User: My minibinder covers a surface of strands, loops and a helical stretch near the end of a Capnocytophaga virulence factor sequence.

Target: MYAILFDIEPSVAEQNCGVPYNQVSDKITELLQGYDFVQEQEGVYFSKTASKQETINAIEALSQKDWFLLSVKKVQTFKIENWNDFTPQIDKKMQEVVFQISR

Starting binder: SEQNAAAAILLLFQAKGQVRKWEREGKITKEEKEIAEDYFDKMIDVAVENADDEEKIEKELDKIFKELKKKNLSKLIKELLDELEKIFEEVFQ

Predicted complex (target, then binder):
């Protein structure tokens, strides 16, 4: 399984693209669905089926989009073996951390 | 395994989002946000580059946390770092 990671700061993307960030995020998600990548969380996409070359092809397709180039600070990819979906647990852990700090 | 490296990366992405939110809310300075983001990016790079070597990730993350804690940062960021360290100790056991 492969992951694609995007570092996009929403306020910077909105400033550079002149549109709400959710429009940029939705376009990324839609394009990557065509390569069998599914959003795990903001800026993180996984594919259970893509090869290394297909992952590179997905990144290259995004790199041809002006709205992506104006938004992204960094793109990374890496291989994952045996991923279970822990995203809900990770989100809950972070929410608990922020709640404790803000008390 | 790469599963634990991925879990750490997900948490670090959320931590970056949190400091960006705190800066937008005026709770930390832009300089503090940028320092925290830079160090979280270093941690992400370690996890990405060493996804198959959890012992190396844990060792390198410990070094990066120690360096970041030496910075003159607000209480909010220092508390976030303490909690992230606790979570990473659990992830990489």
């Amino acid at each position: 399984m492969y992951a694609i990671l995007f570092d996009i700061e929403p306020s910077v993307a909105e400033q550079n693209c002149g549109v709400p960030y959710n429009q940029v995020s939705d376009k990324i998600t839609e394009l990557l669905q065509g390569y069998d990548f599914v959003q795990e969380q903001e800026g993180v996409y996984f594919s259970k089926t893509a090869s290394k070359q297909e992952t590179i092809n997905a990144i290259e397709a995004l790199s041809q989009k002006d709205w992506f180039l104006l938004s992204v600070k960094k793109v990374q990819t890496f291989k994952i073996e045996n991923w279970n979906d822990f995203t809900p647990q990770i989100d809950k852990k972070m929410q608990e951390v922020v709640f404790q700090i803000s008390r | 395994s790469e599963q634990n490296a991925a879990a750490a990366i997900l948490l670090l992405f959320q931590a970056k989002g949190q400091v960006r939110k705190w800066e937008r809310e005026g709770k930390i300075t832009k300089e503090e946000k940028e320092i925290a983001e830079d160090y979280f990016d270093k941690m992400i790079d370690v996890a990405v580059e060493n996804a198959d070597d959890e012992e190396k990730i844990e060792k390198e993350l410990d070094k990066i946390f120690k360096e970041l804690k030496k910075k003159n940062l607000s209480k909010l960021i220092k508390e976030l770092l303490d909690e992230l360290e606790k979570i990473f100790e659990e992830v990489f056991q």

Reply: That surface mixes exposed hydrophobic side chains with polar and charged ones. All structures and binding changes here are computed, not measured. Substituted residues are the binder's, and the partners they contact are the target's.

User: Do Ala15 to His, Lys16 to His and Gln18 to Ser give better affinity?

Reply: No, predicted affinity is far poorer. In the starting helix 1, Ala15 grazes Met94, Lys16 forms a salt bridge with Asp7, and Gln18 rests on Val98. The variant cannot be placed reliably, so the damage cannot be traced to one substitution.

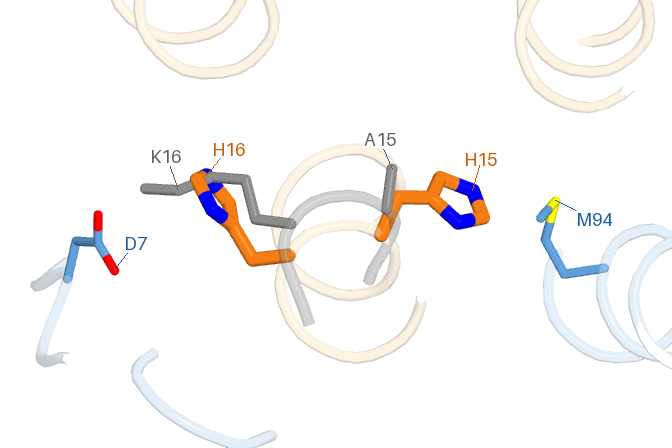
Ala15 to His and Lys16 to His near target Asp7 and Met94, with old side chains gray, new ones orange and target residues blue. The close-ups each come from a single predicted structure, whose polar contacts are dashed; a bond that most other predictions lack is treated as absent in the text.

User: What do Leu11 to Lys and Gln14 to Ile do to binding?

Reply: Predicted binding becomes far weaker. Leu11 originally lies against Ile90, while Gln14 hydrogen-bonds to Gln41 and Asp91 and touches Met94. No dependable pose emerges, but putting charge at a hydrophobic contact and removing a hydrogen-bonding amide could both hurt.

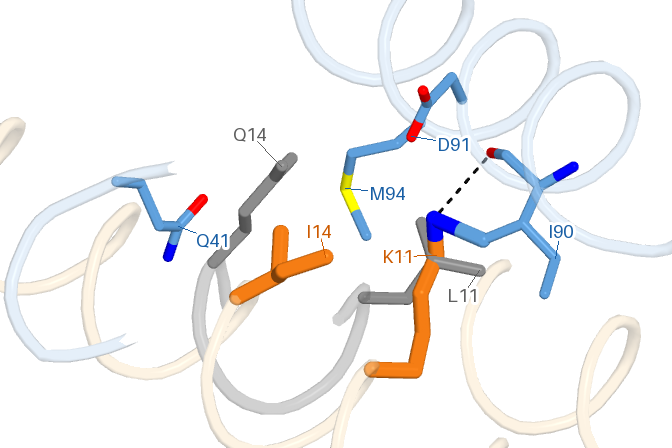
Leu11 to Lys and Gln14 to Ile near target Gln41, Ile90, Asp91 and Met94.

User: How do Val48 to Asn and Glu90 to Gln affect the favourability of binding?

Reply: It is predicted to go down. Position 48, in helix 2, trades packing against Phe78 for a hydrogen bond to Gln76. Position 90, in helix 4, loses its salt bridge with Lys93, and the binder shifts. The new bonding apparently fails to repay the losses.

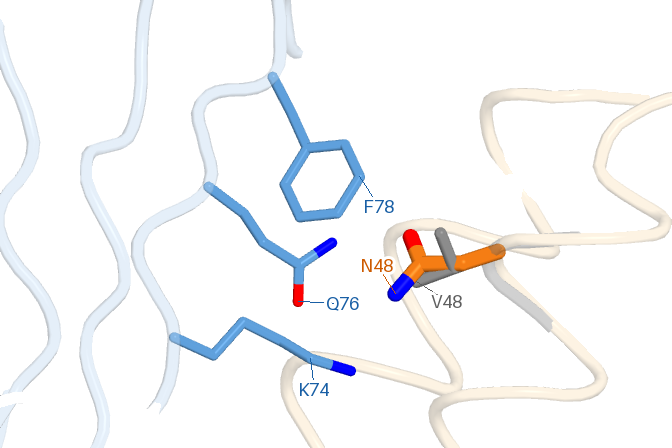
Val48 to Asn near target Gln76 and Phe78, with the old binder laid onto the new pose.

User: Rate Glu2 to Gln with Glu79 to Lys.

Reply: Most likely neutral, by prediction. Gln2 replaces a like-charge approach to Glu81 with a hydrogen bond to its backbone, but gives up contact with Ile80. Position 79 touches Ile101 with either charge. The starting binder remains the best design so far.

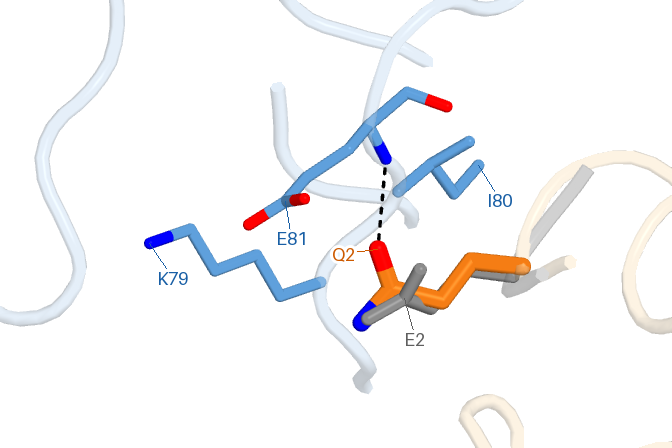
Glu2 to Gln near target Ile80 and Glu81.

User: Does Phe13 to Tyr improve affinity?

Reply: No, modelled affinity is far poorer. Phe13, in helix 1, nestles against Leu5, Phe6, Gly43 and Val44, whereas tyrosine keeps only Val44. This largely nonpolar spot probably accommodates the added hydroxyl badly.

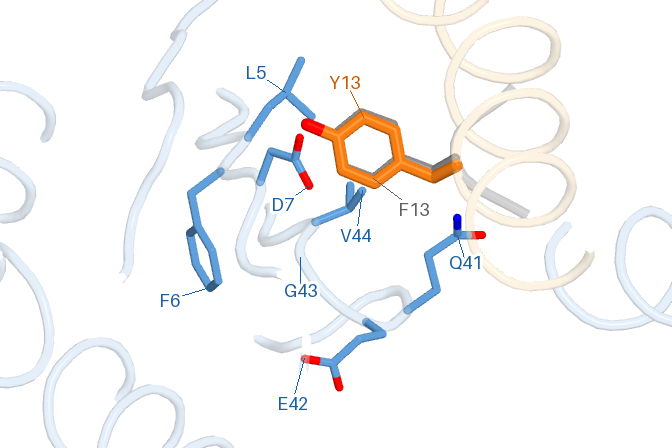
Phe13 to Tyr near target Leu5, Phe6, Gly43 and Val44.

User: What consequence does Ala51 to Leu have?

Reply: Predicted binding becomes stronger. Alanine in this binder loop scarcely reaches Phe78, while leucine settles against it, plausibly burying more hydrophobic surface. Elsewhere, binder Glu2 gains a hydrogen bond to the backbone of Glu81. Leu51 is carried forward.

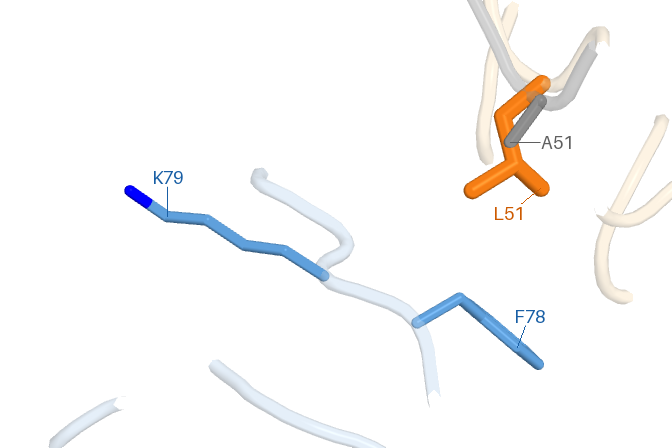
Ala51 to Leu near target Phe78 and Lys79.

User: How does favourability respond to Gln18 to Tyr, Glu37 to Lys and Leu51 to Phe?

Reply: Computed favourability falls relative to the best design so far. Position 18 leaves Val98 for Ile90, Asp91 and Met94. Lys37 pairs with Asp7 but nears the positive Lys73, and Phe51 touches Phe78 and Ile80. The binder shifts and loses contacts at the start of helix 1, which may outweigh these gains.

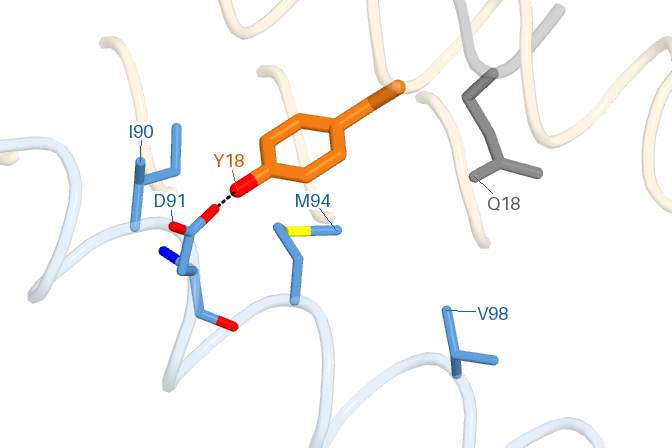
Gln18 to Tyr near target Ile90, Asp91, Met94 and Val98.

User: How would you rate Glu2 to Gln, Ala6 to Ile and Glu83 to Gln?

Reply: Beneficial, the predictions suggest. Where Ala6 touches only Trp83, isoleucine also reaches Phe46 and Ile80. Gln2 keeps the bond to the backbone of Glu81, and Gln83 stays on Val97. Fuller hydrophobic packing at position 6 is a plausible reason, though the trial does not isolate it. All three are carried forward.

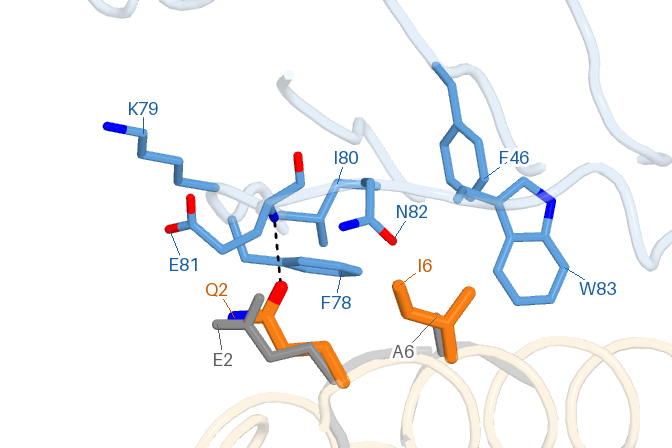
Ala6 to Ile and Glu2 to Gln near target Phe46, Ile80, Glu81 and Trp83.

User: Does Glu37 to Asp give better affinity?

Reply: No, predicted affinity is about equal, and it is not kept. This helix 2 acid goes from neighbouring Glu9 to neighbouring Asp7, apparently exchanging one repulsion for another.

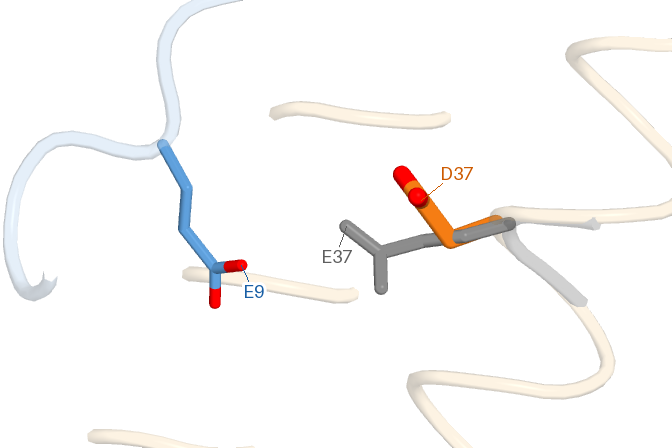
Glu37 to Asp near target Glu9.

User: What happens with Ala15 to Trp, Asp45 to Thr and Gln83 to Ser?

Reply: Modelled binding becomes far weaker. Asp45, in helix 2, forms a salt bridge with Lys74 and a hydrogen bond with Gln76, while threonine offers only a hydrogen bond to Lys74. Trp15 leans on Met94, and Ser83 still meets Val97. The lost charge pair is one suspect, but so is bulk at position 15, which also grows in the first trial.

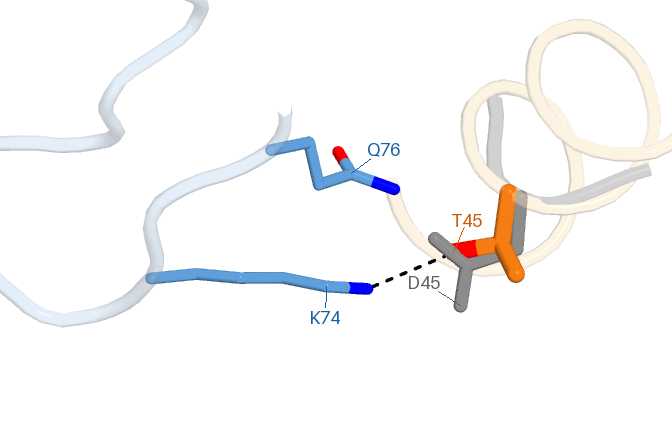
Asp45 to Thr near target Lys74 and Gln76.

User: How does Leu10 to His affect thermodynamic favourability?

Reply: It is expected to go down. Histidine adds a hydrogen bond to Gln41 but loses leucine's contacts with Val44 and Trp83, and binder Gln14 lets go of Gln41. A polar ring seems a poor match for this hydrophobic patch.

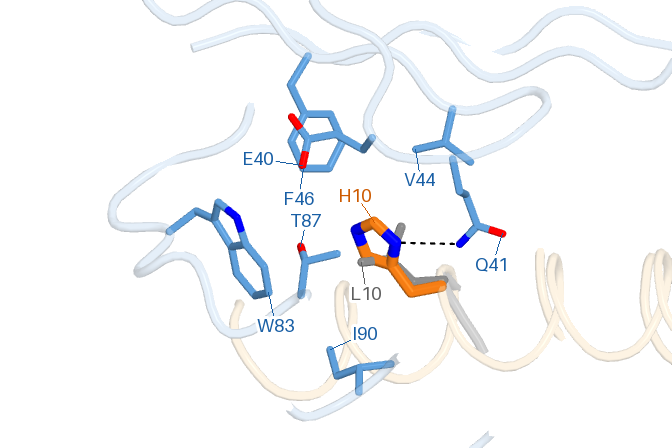
Leu10 to His near target Gln41, Val44, Trp83 and Ile90.

User: Rate Ala8 to Ile with Gln83 to Lys.

Reply: Probably neutral, as modelled, so neither is kept. Position 8 has no lasting target contact either way. Lys83 retains Val97, reaches Ile101 and hydrogen-bonds to Gln100, yet these extra contacts bring no evident gain.

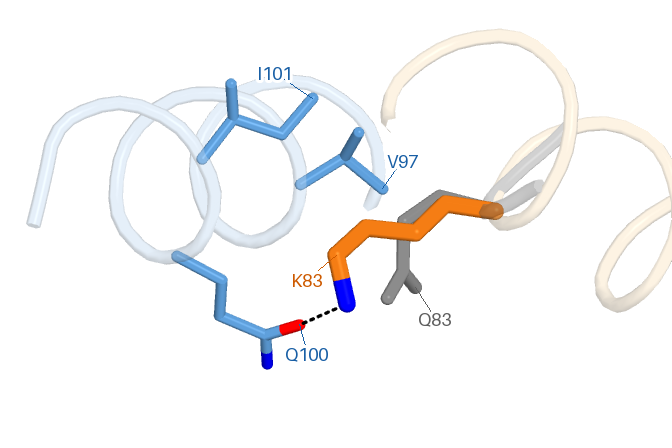
Gln83 to Lys near target Val97, Gln100 and Ile101.

User: Do Ile6 to Lys and Leu76 to Met improve affinity?

Reply: No, computed affinity is poorer. Lys6 keeps Ile80 and Trp83 and gains Phe86 and a bond to the backbone of Asn82, but loses Phe46. Binder Gln3 loses its bonds to the target backbone, while Met76 closes on Ile101. Placing charge among hydrophobic side chains may be the cost.

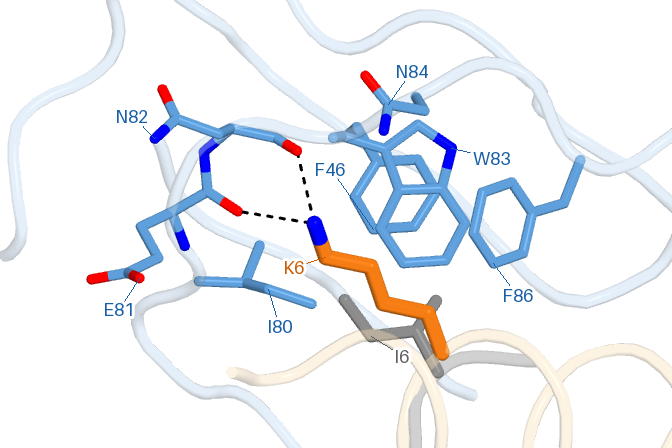
Ile6 to Lys near target Phe46, Ile80, Asn82 and Trp83.

User: What does Ala7 to Glu do to binding?

Reply: Predicted binding is essentially unchanged, so alanine stays. Glutamate lies against Ile90, which alanine only brushes. That gain may be offset as binder Gln3 loses its bond to Asn82 and binder Ile6 leaves Phe46.

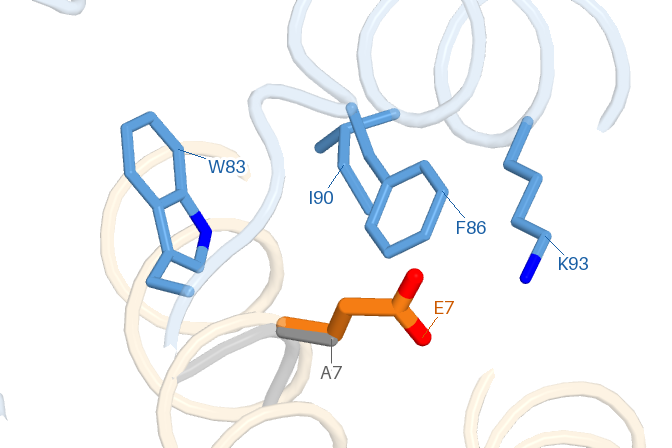
Ala7 to Glu near target Trp83 and Ile90.

User: How is favourability affected by Ile6 to Tyr, Phe13 to Leu and Gln14 to Trp?

Reply: It drops sharply in the prediction. Tyr6 gains Phe78 and Phe86 but loses Phe46, and Leu13 retains only Leu5. Trp14 spreads over Met94, Val97 and Val98, sacrificing the hydrogen bonds to Gln41 and Asp91. Any of the three could contribute, although both trials replacing Gln14 fare very poorly.

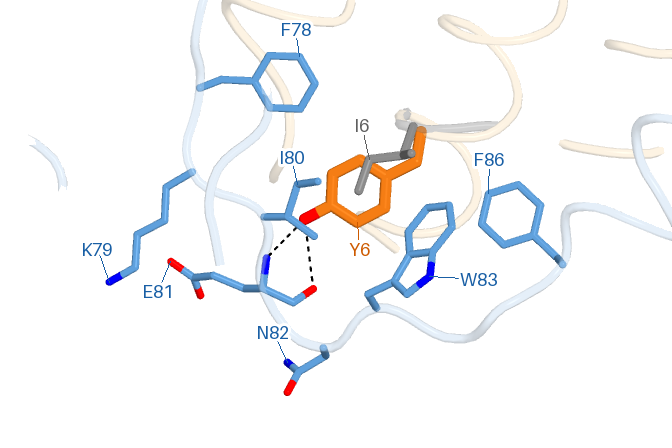
Ile6 to Tyr near target Phe78, Ile80, Trp83 and Phe86.

User: How does Leu84 to Gln rate?

Reply: Most likely neutral for predicted binding, and it is not kept. This helix 4 leucine only skims Met94 and glutamine makes no steady contact, so little seems to be at stake.

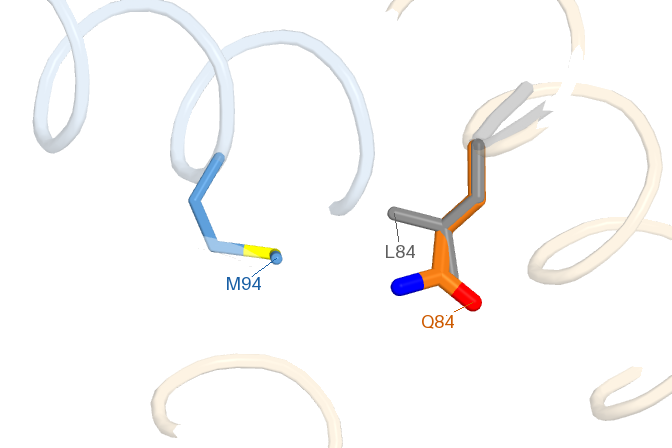
Leu84 to Gln near target Met94.

User: Do Phe13 to Gly and Ile87 to Leu give better affinity?

Reply: Yes, predicted affinity is better, and both are kept. Glycine gives up the ring's contacts with Leu5, Gly43 and Val44, while Leu87 touches Lys93 as isoleucine does. Binder Leu11 gains Met94, and binder Gln3 rests against Asn84. The contacts do not clearly explain the improvement, and neither substitution can be credited alone.

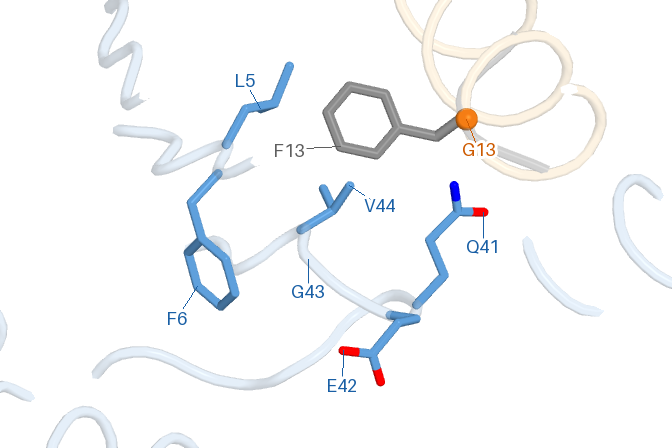
Phe13 to Gly near target Leu5, Gln41, Gly43 and Val44.

User: Which design is best overall?

Reply: It carries Glu2 to Gln, Ala6 to Ile, Phe13 to Gly, Ala51 to Leu, Glu83 to Gln and Ile87 to Leu. It is predicted to bind far better than the start, with a confidently modelled interface.

Final binder: SQQNAIAAILLLGQAKGQVRKWEREGKITKEEKEIAEDYFDKMIDVAVENLDDEEKIEKELDKIFKELKKKNLSKLIKELLDQLEKLFEEVFQ

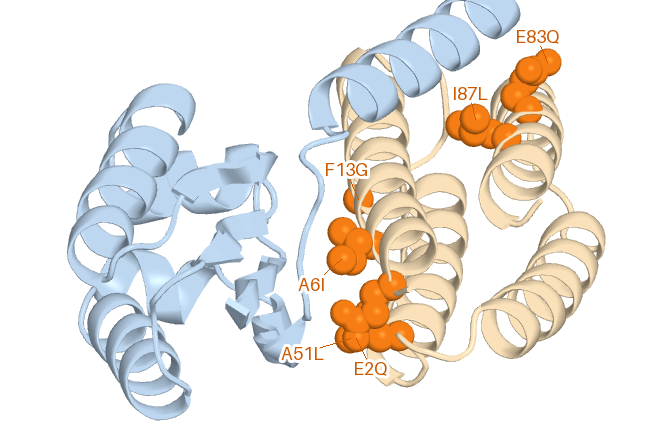
The final complex, with the target pale blue, the binder pale orange and side chains that differ from the start as orange spheres.

User: What does this target want from a binder?

Reply: The predictions favour aliphatic side chains on its hydrophobic patches: binder Ile6 against target Phe46, Ile80 and Trp83, binder Leu10 against Val44 and Trp83, binder Leu11 against Ile90 and Met94, and binder Val48 and Leu51 against Phe78.

They also favour keeping the binder's polar partners: Gln14 for target Gln41 and Asp91, Lys16 for Asp7, Asp45 for Lys74, and Glu90 for Lys93, although that evidence comes from combined substitutions.

They disfavour polar or charged replacements at the binder's aliphatic contacts, and every trial introducing a large aromatic side chain fares worse. Binder position 13 needs no ring, at least alongside Leu87, and tyrosine there is best avoided.